# Substitutions in a nanobody against a transposase IS200-like domain-containing protein

Target sequence: MPRTPRLDITGAAQHVVQRGNDRQACFFRELDYLRYLQELREAALKLDCRVHAYVLMTNHVHLLVTPGTAGAIGRLMQTVGRRYVRALNDTLGRKQGSE

Starting nanobody, numbered sequentially along the chain: QVQLVESGGGLVQAGGSLRLSCVVSGSSVSIAVAGWYRQAPGKQRELVAAIFSGGKTIYVDSVKGRFTISKDNAKKTVYLQMNSLKPEDTADYFCNLDYFRNGLTQVWGQGTQVTVSS

All structures and binding changes described here came from a computer model's assessment of each variant's interface, and none was measured.

## Candidate 1: L to I at position 104

Substituting L to I at position 104, in the binder's CDR3, produced a candidate predicted to bind much worse. L104 had rested against target L37 and R41, while its backbone hydrogen-bonded to that of V51 in a target strand. With isoleucine, the model could not place the binder reliably. Isoleucine is as large as leucine but branches closer to the backbone, so a mismatch in shape is a plausible cause. The starting design remained the baseline.

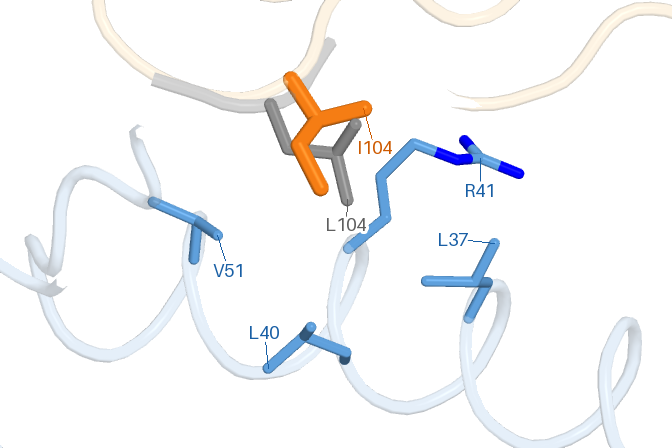
L to I at binder position 104, with the old side chain in gray, the new one in orange, and target L37, L40, R41 and V51 in blue. These views use one predicted model apiece and draw its polar contacts as dashes; the text follows the consensus of the predictions, so the two can differ.

## Candidate 2: N to I at position 102

The modelled interface deteriorated with N to I at position 102. This CDR3 asparagine had formed a hydrogen bond with target R50, and the variant yielded no trustworthy arrangement of the complex. An isoleucine side chain cannot hydrogen-bond, and it also restricts the shapes a loop can adopt. This result alone could not separate those explanations, and the substitution was dropped.

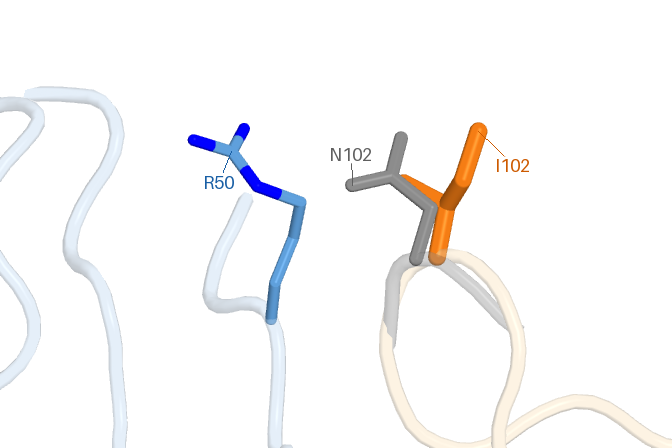
N to I at binder position 102, shown with target R50.

## Candidate 3: G to A at position 103

G to A at position 103 was predicted to make binding much worse. The CDR3 glycine had only grazed target R50, V51 and H52, yet adding a methyl group left the binder's placement uncertain. Glycine permits backbone angles that are costly for other residues, and the loop may have needed that freedom to bring L104 alongside the target strand. G103 was retained.

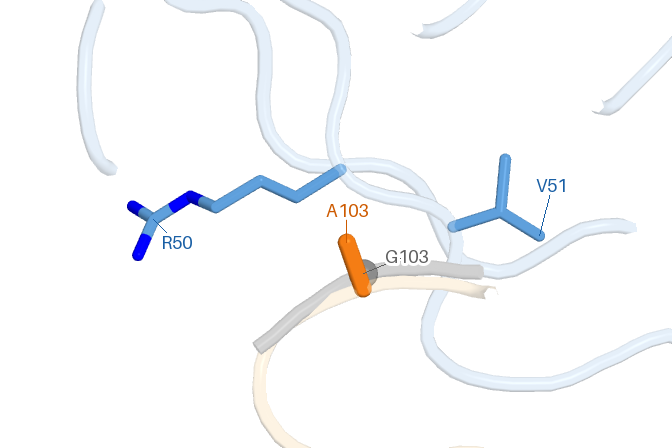
G to A at binder position 103, shown with target R50 and V51.

## Candidate 4: L to P at position 104

With L to P at position 104, the modelled interface deteriorated sharply. Leucine's contacts with target L37 and R41 and its backbone bond to V51 gave way to a complex that could not be modelled with confidence. Proline lacks the amide hydrogen used in backbone pairing and cannot reach as far as leucine, either of which could have mattered. The baseline kept L104.

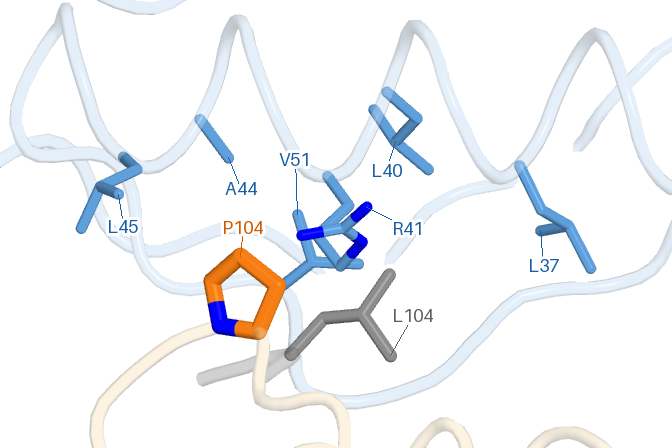
L to P at binder position 104, shown with target L37, L40, R41, A44, L45 and V51.

## Candidate 5: A to F at position 50

The candidate carrying A to F at position 50, in CDR2, was predicted to bind far worse. Binder A50 had made only glancing contact with target L34, and no dependable binding geometry emerged for phenylalanine. Binder V33, L47 and F52 already surrounded that leucine, so there was probably no room for another ring. A light contact need not mean an empty pocket. Alanine stayed.

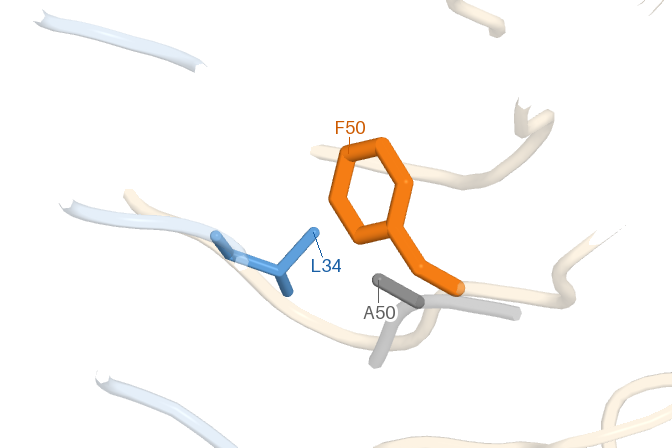
A to F at binder position 50, shown with target L34.

## Candidate 6: Q to Y at position 106

Q to Y at position 106 improved the modelled interface. The CDR3 glutamine had leaned on target R41, whereas tyrosine lay against both R41 and L45, a helical turn further along. Elsewhere, binder N102 gained packing against target R50, and binder L104 lost its contact with target L37.

An aromatic ring can cover both the long side chain of an arginine and a neighboring leucine, which likely suited this face of the helix. The candidate became the baseline.

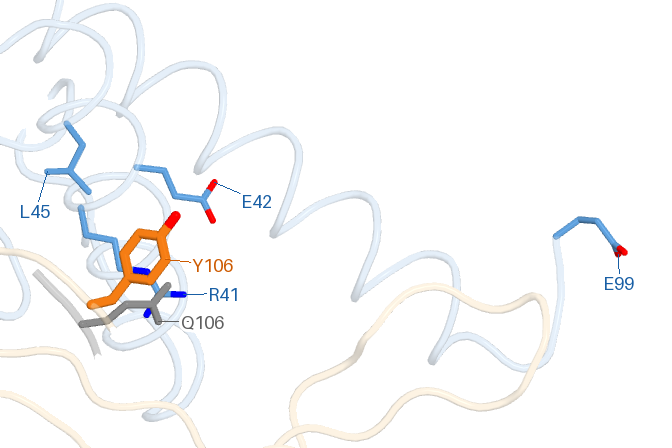
Q to Y at binder position 106, shown with target R41, E42, L45 and E99.

## Candidate 7: D to E at position 98

Predicted binding became much worse after D to E at position 98. In the baseline, this CDR3 aspartate sat against target R41 and formed a salt bridge with it. The glutamate variant could not be positioned convincingly. Both residues are negatively charged, so the extra methylene group probably displaced the carboxylate or crowded its surroundings. D98 was kept.

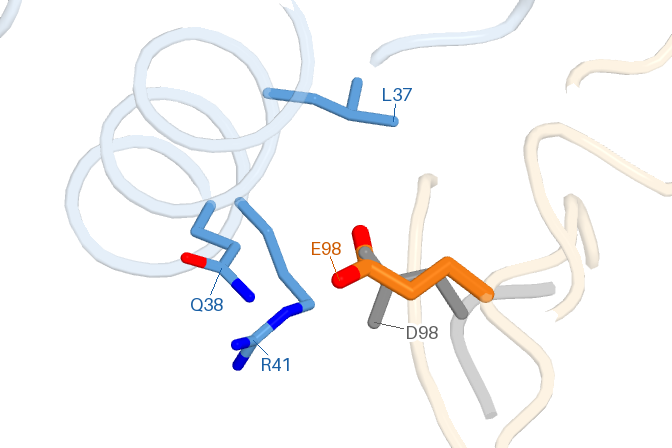
D to E at binder position 98, shown with target L37, Q38 and R41.

## Candidate 8: N to G at position 102

N to G at position 102 left predicted binding essentially unchanged. Asparagine had both hydrogen-bonded to and packed against target R50, while glycine merely brushed R50 and H52. Binder T105 picked up a contact with target L45.

The hydrogen bond therefore appeared dispensable, which suggested that the earlier isoleucine had suffered more from its bulk or backbone preferences. With no clear gain, the baseline retained N102.

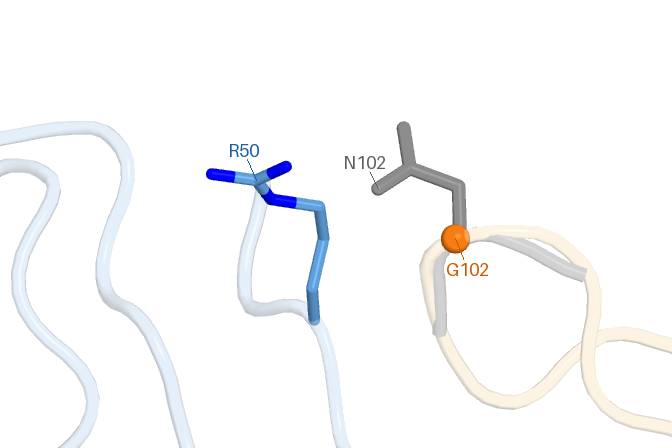
N to G at binder position 102, shown with target R50.

## Candidate 9: S to D at position 28

The modelled interface deteriorated greatly with S to D at position 28, in CDR1. Neither serine nor aspartate touched the target consistently, although binder A32, further along the loop, lost its packing against target Y54. The new charge may have shifted the loop, but the contacts did not account for so large an effect. The baseline was unchanged.

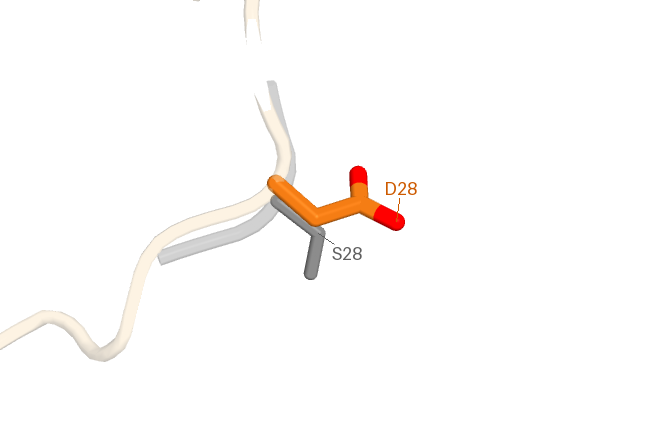
S to D at binder position 28, with no target residue near enough to be drawn.

## Candidate 10: G to R at position 103 and Y to I at position 106

Combining G to R at position 103 with Y to I at position 106 gave a candidate predicted to bind much worse. G103 had skimmed target R50, V51 and H52, and Y106 had covered target R41 and L45. The double variant found no reliable placement.

Arginine brought bulk and positive charge near target R50, at a site where even alanine had fared poorly, while isoleucine removed the ring from the helix contact. The loss could not be assigned to either substitution, and neither was carried forward.

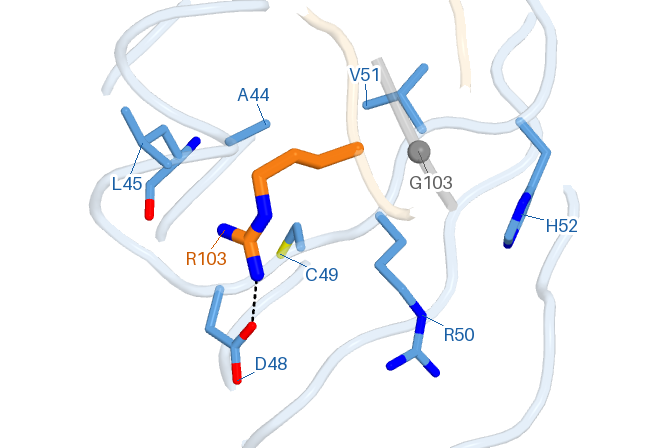
G to R at binder position 103, shown with target A44, L45, D48, C49, R50, V51 and H52.

## Candidate 11: Y to K at position 106

Y to K at position 106 caused a steep deterioration in the modelled interface. Tyrosine's packing on target R41 and L45 was replaced by an uncertain binding arrangement. Lysine offers no flat surface, and its positive charge may have been repelled by R41 despite the nearby target E42. Tyrosine remained in the baseline.

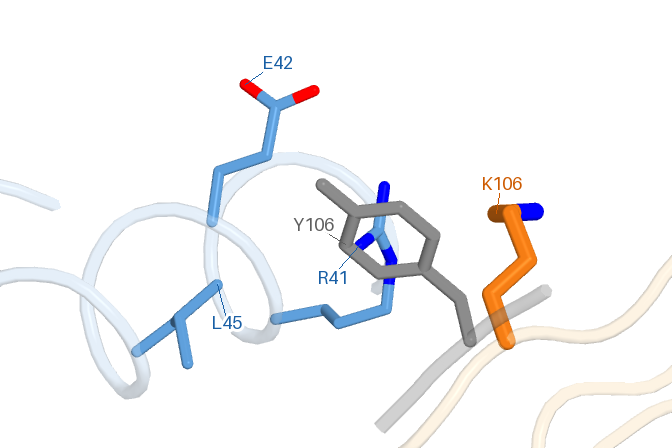
Y to K at binder position 106, shown with target R41, E42 and L45.

## Candidate 12: Y to F at position 106

The candidate with Y to F at position 106 was predicted to bind about as well as the baseline. Phenylalanine preserved the contacts with target R41 and L45 and also reached E42, while binder L104 gained packing against target L40. Since removing the hydroxyl made little difference, the ring appeared to be the useful feature in this background. Y106 stayed in place.

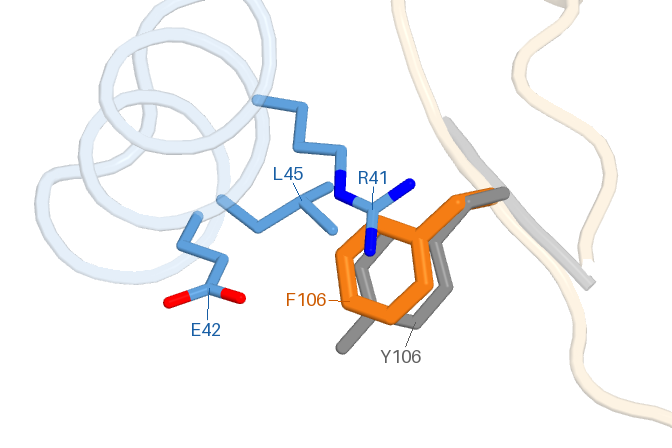
Y to F at binder position 106, shown with target R41, E42 and L45.

## Candidate 13: K to L at position 56

The modelled interface held steady with K to L at position 56, in CDR2. Lysine had packed against target E30 and formed a salt bridge with it, and leucine kept only the packing. Salt bridges can contribute little when water competes for both charges, which may have been the case here. The substitution was not adopted.

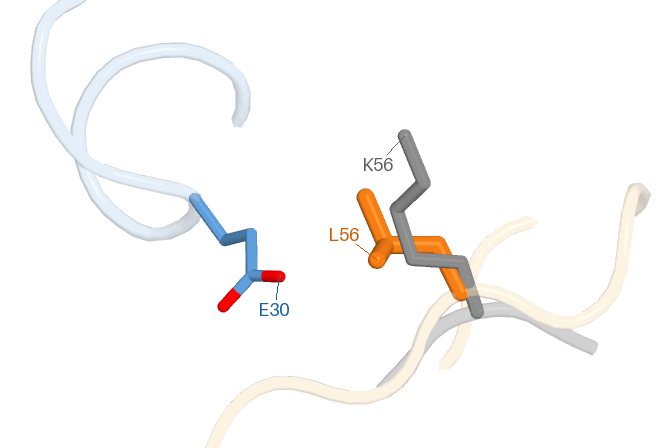
K to L at binder position 56, shown with target E30.

## Candidate 14: S to D at position 28 and S to R at position 30

Together, S to D at position 28 and S to R at position 30 were predicted to make the binder bind better. Neither CDR1 serine had held a lasting contact with the target. Binder D28 still had none, but binder R30 formed a hydrogen bond to the backbone of target H52.

D28 alone had been strongly unfavorable on the same baseline, so adding arginine accounted for the reversal. Its long side chain could reach a backbone group that serine had not, and it may also have balanced the aspartate's charge. R30 was never tried alone, leaving open whether D28 helped in its presence. Both substitutions entered the baseline.

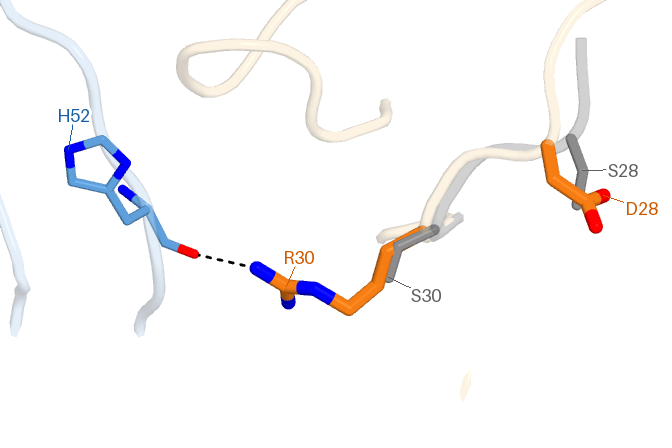
S to R at binder position 30 and S to D at position 28, shown with target H52.

## Candidate 15: N to G at position 102

On the updated baseline, N to G at position 102 again made no appreciable difference to predicted binding. Here asparagine packed against target R50 without a steady hydrogen bond, and glycine made only slight contact with R50 and H52. Similar results in both backgrounds suggested that this side chain contributed little. N102 was left as it was.

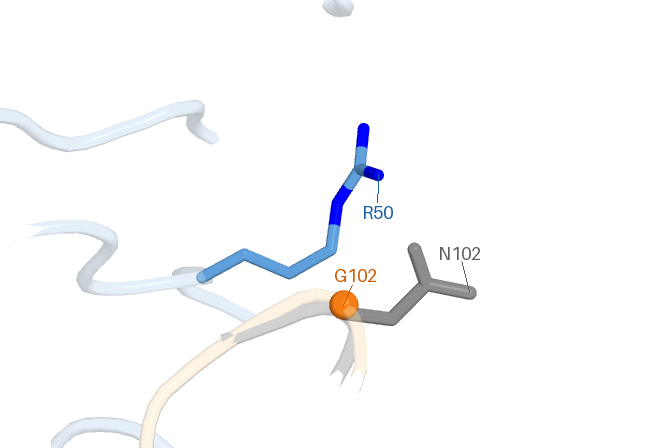
N to G at binder position 102, shown with target R50.

## Candidate 16: V to A at position 33

V to A at position 33, in CDR1, was predicted to make binding worse. Valine had nestled against target L34 and L37, whereas alanine scarcely reached L37. Binder N96 gained a hydrogen bond to target R41, and binder D98 came to rest against target L37, but these additions apparently did not compensate for the lost nonpolar contact. The baseline kept valine.

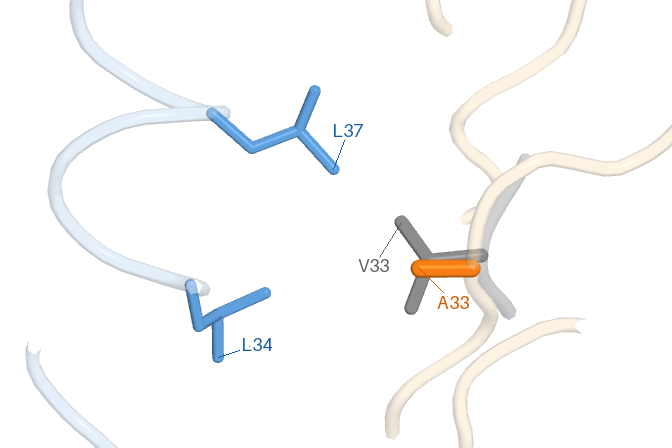
V to A at binder position 33, shown with target L34 and L37.

## Candidate 17: L to Y at position 104

With L to Y at position 104, the binder was predicted to bind far worse. Leucine had packed against target R41 and paired its backbone with V51. Tyrosine preserved both interactions and added packing against target L40, V51 and Y54. Binder N96 also gained a hydrogen bond to target R41, and binder Y106 reached target E42.

However, binder V33 lost contact with target L34, binder F52 with target Y33, and binder F100 with target V51. The larger ring may have filled its own site at the cost of prying neighboring surfaces apart. Along with isoleucine and proline, this result pointed to a site closely fitted to leucine, which was retained.

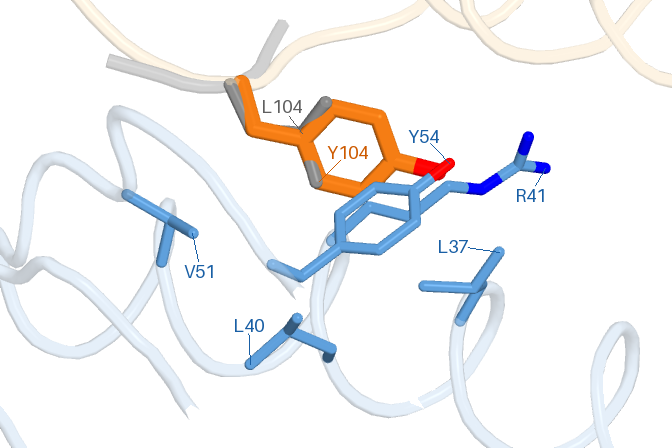
L to Y at binder position 104, shown with target L37, L40, R41, V51 and Y54.

## Candidate 18: A to G at position 32

The modelled interface improved with A to G at position 32, in CDR1. Alanine had pressed against target Y54, which glycine only grazed. Binder Y106 gained packing and a hydrogen bond with target E42, and binder N96 hydrogen-bonded to target R41. Meanwhile, binder K56 lost its packing on target E30, and binder F100 its packing on target A53.

Removing the methyl group may have let the binder settle more comfortably against the helix. The N96 bond was unlikely to be the whole explanation, since it had also appeared in unfavorable candidates. This candidate became the baseline.

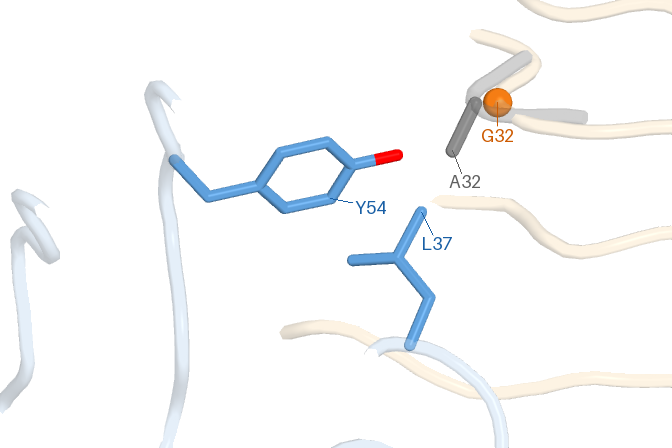
A to G at binder position 32, shown with target L37 and Y54.

## The resulting design

The best design overall carried S to D at position 28, S to R at position 30, A to G at position 32 and Q to Y at position 106. It was predicted to bind much better than the starting nanobody, with a confidently modelled interface.

Final sequence: QVQLVESGGGLVQAGGSLRLSCVVSGSDVRIGVAGWYRQAPGKQRELVAAIFSGGKTIYVDSVKGRFTISKDNAKKTVYLQMNSLKPEDTADYFCNLDYFRNGLTYVWGQGTQVTVSS

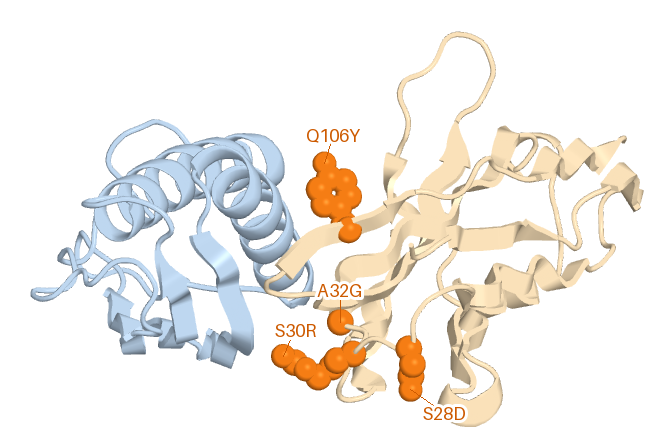
The whole final complex, with the target in pale blue, the binder in pale orange, and side chains that differ from the start as orange spheres.

## What the predictions favored for this target

Along the target helix, the predictions favored closely fitted nonpolar side chains. Binder L47, F52 and I58 gathered around target L34, with F52 extending to Y33 and L37, and I58 to E30 and L31. Binder Y37 hydrogen-bonded to target Q38. These binder residues were never varied, so only their modelled contacts supported their roles. Nearby, valine was preferred to alanine at binder position 33, and alanine to phenylalanine at position 50.

Around target R41, the predictions favored the short acidic side chain of binder D98 and an aromatic ring at position 106 that also covered target L45. Binder N96 supplied an additional hydrogen bond to that arginine.

At the target strand, the preferred arrangement had binder L104 pairing its backbone with V51, glycine preceding it, and F100 lying against target V51, H52 and Y54. In CDR1, the model favored R30, reaching the backbone of target H52 with D28 alongside, and a glycine at position 32 next to target Y54. The binder's side-chain bonds from K56 and N102 appeared optional.

The predictions argued against reshaping L104, enlarging G103, lengthening D98, placing isoleucine at position 102 or lysine at position 106, and introducing D28 without R30. Throughout, the fit of the whole interface appeared to matter more than extra contacts at any one residue.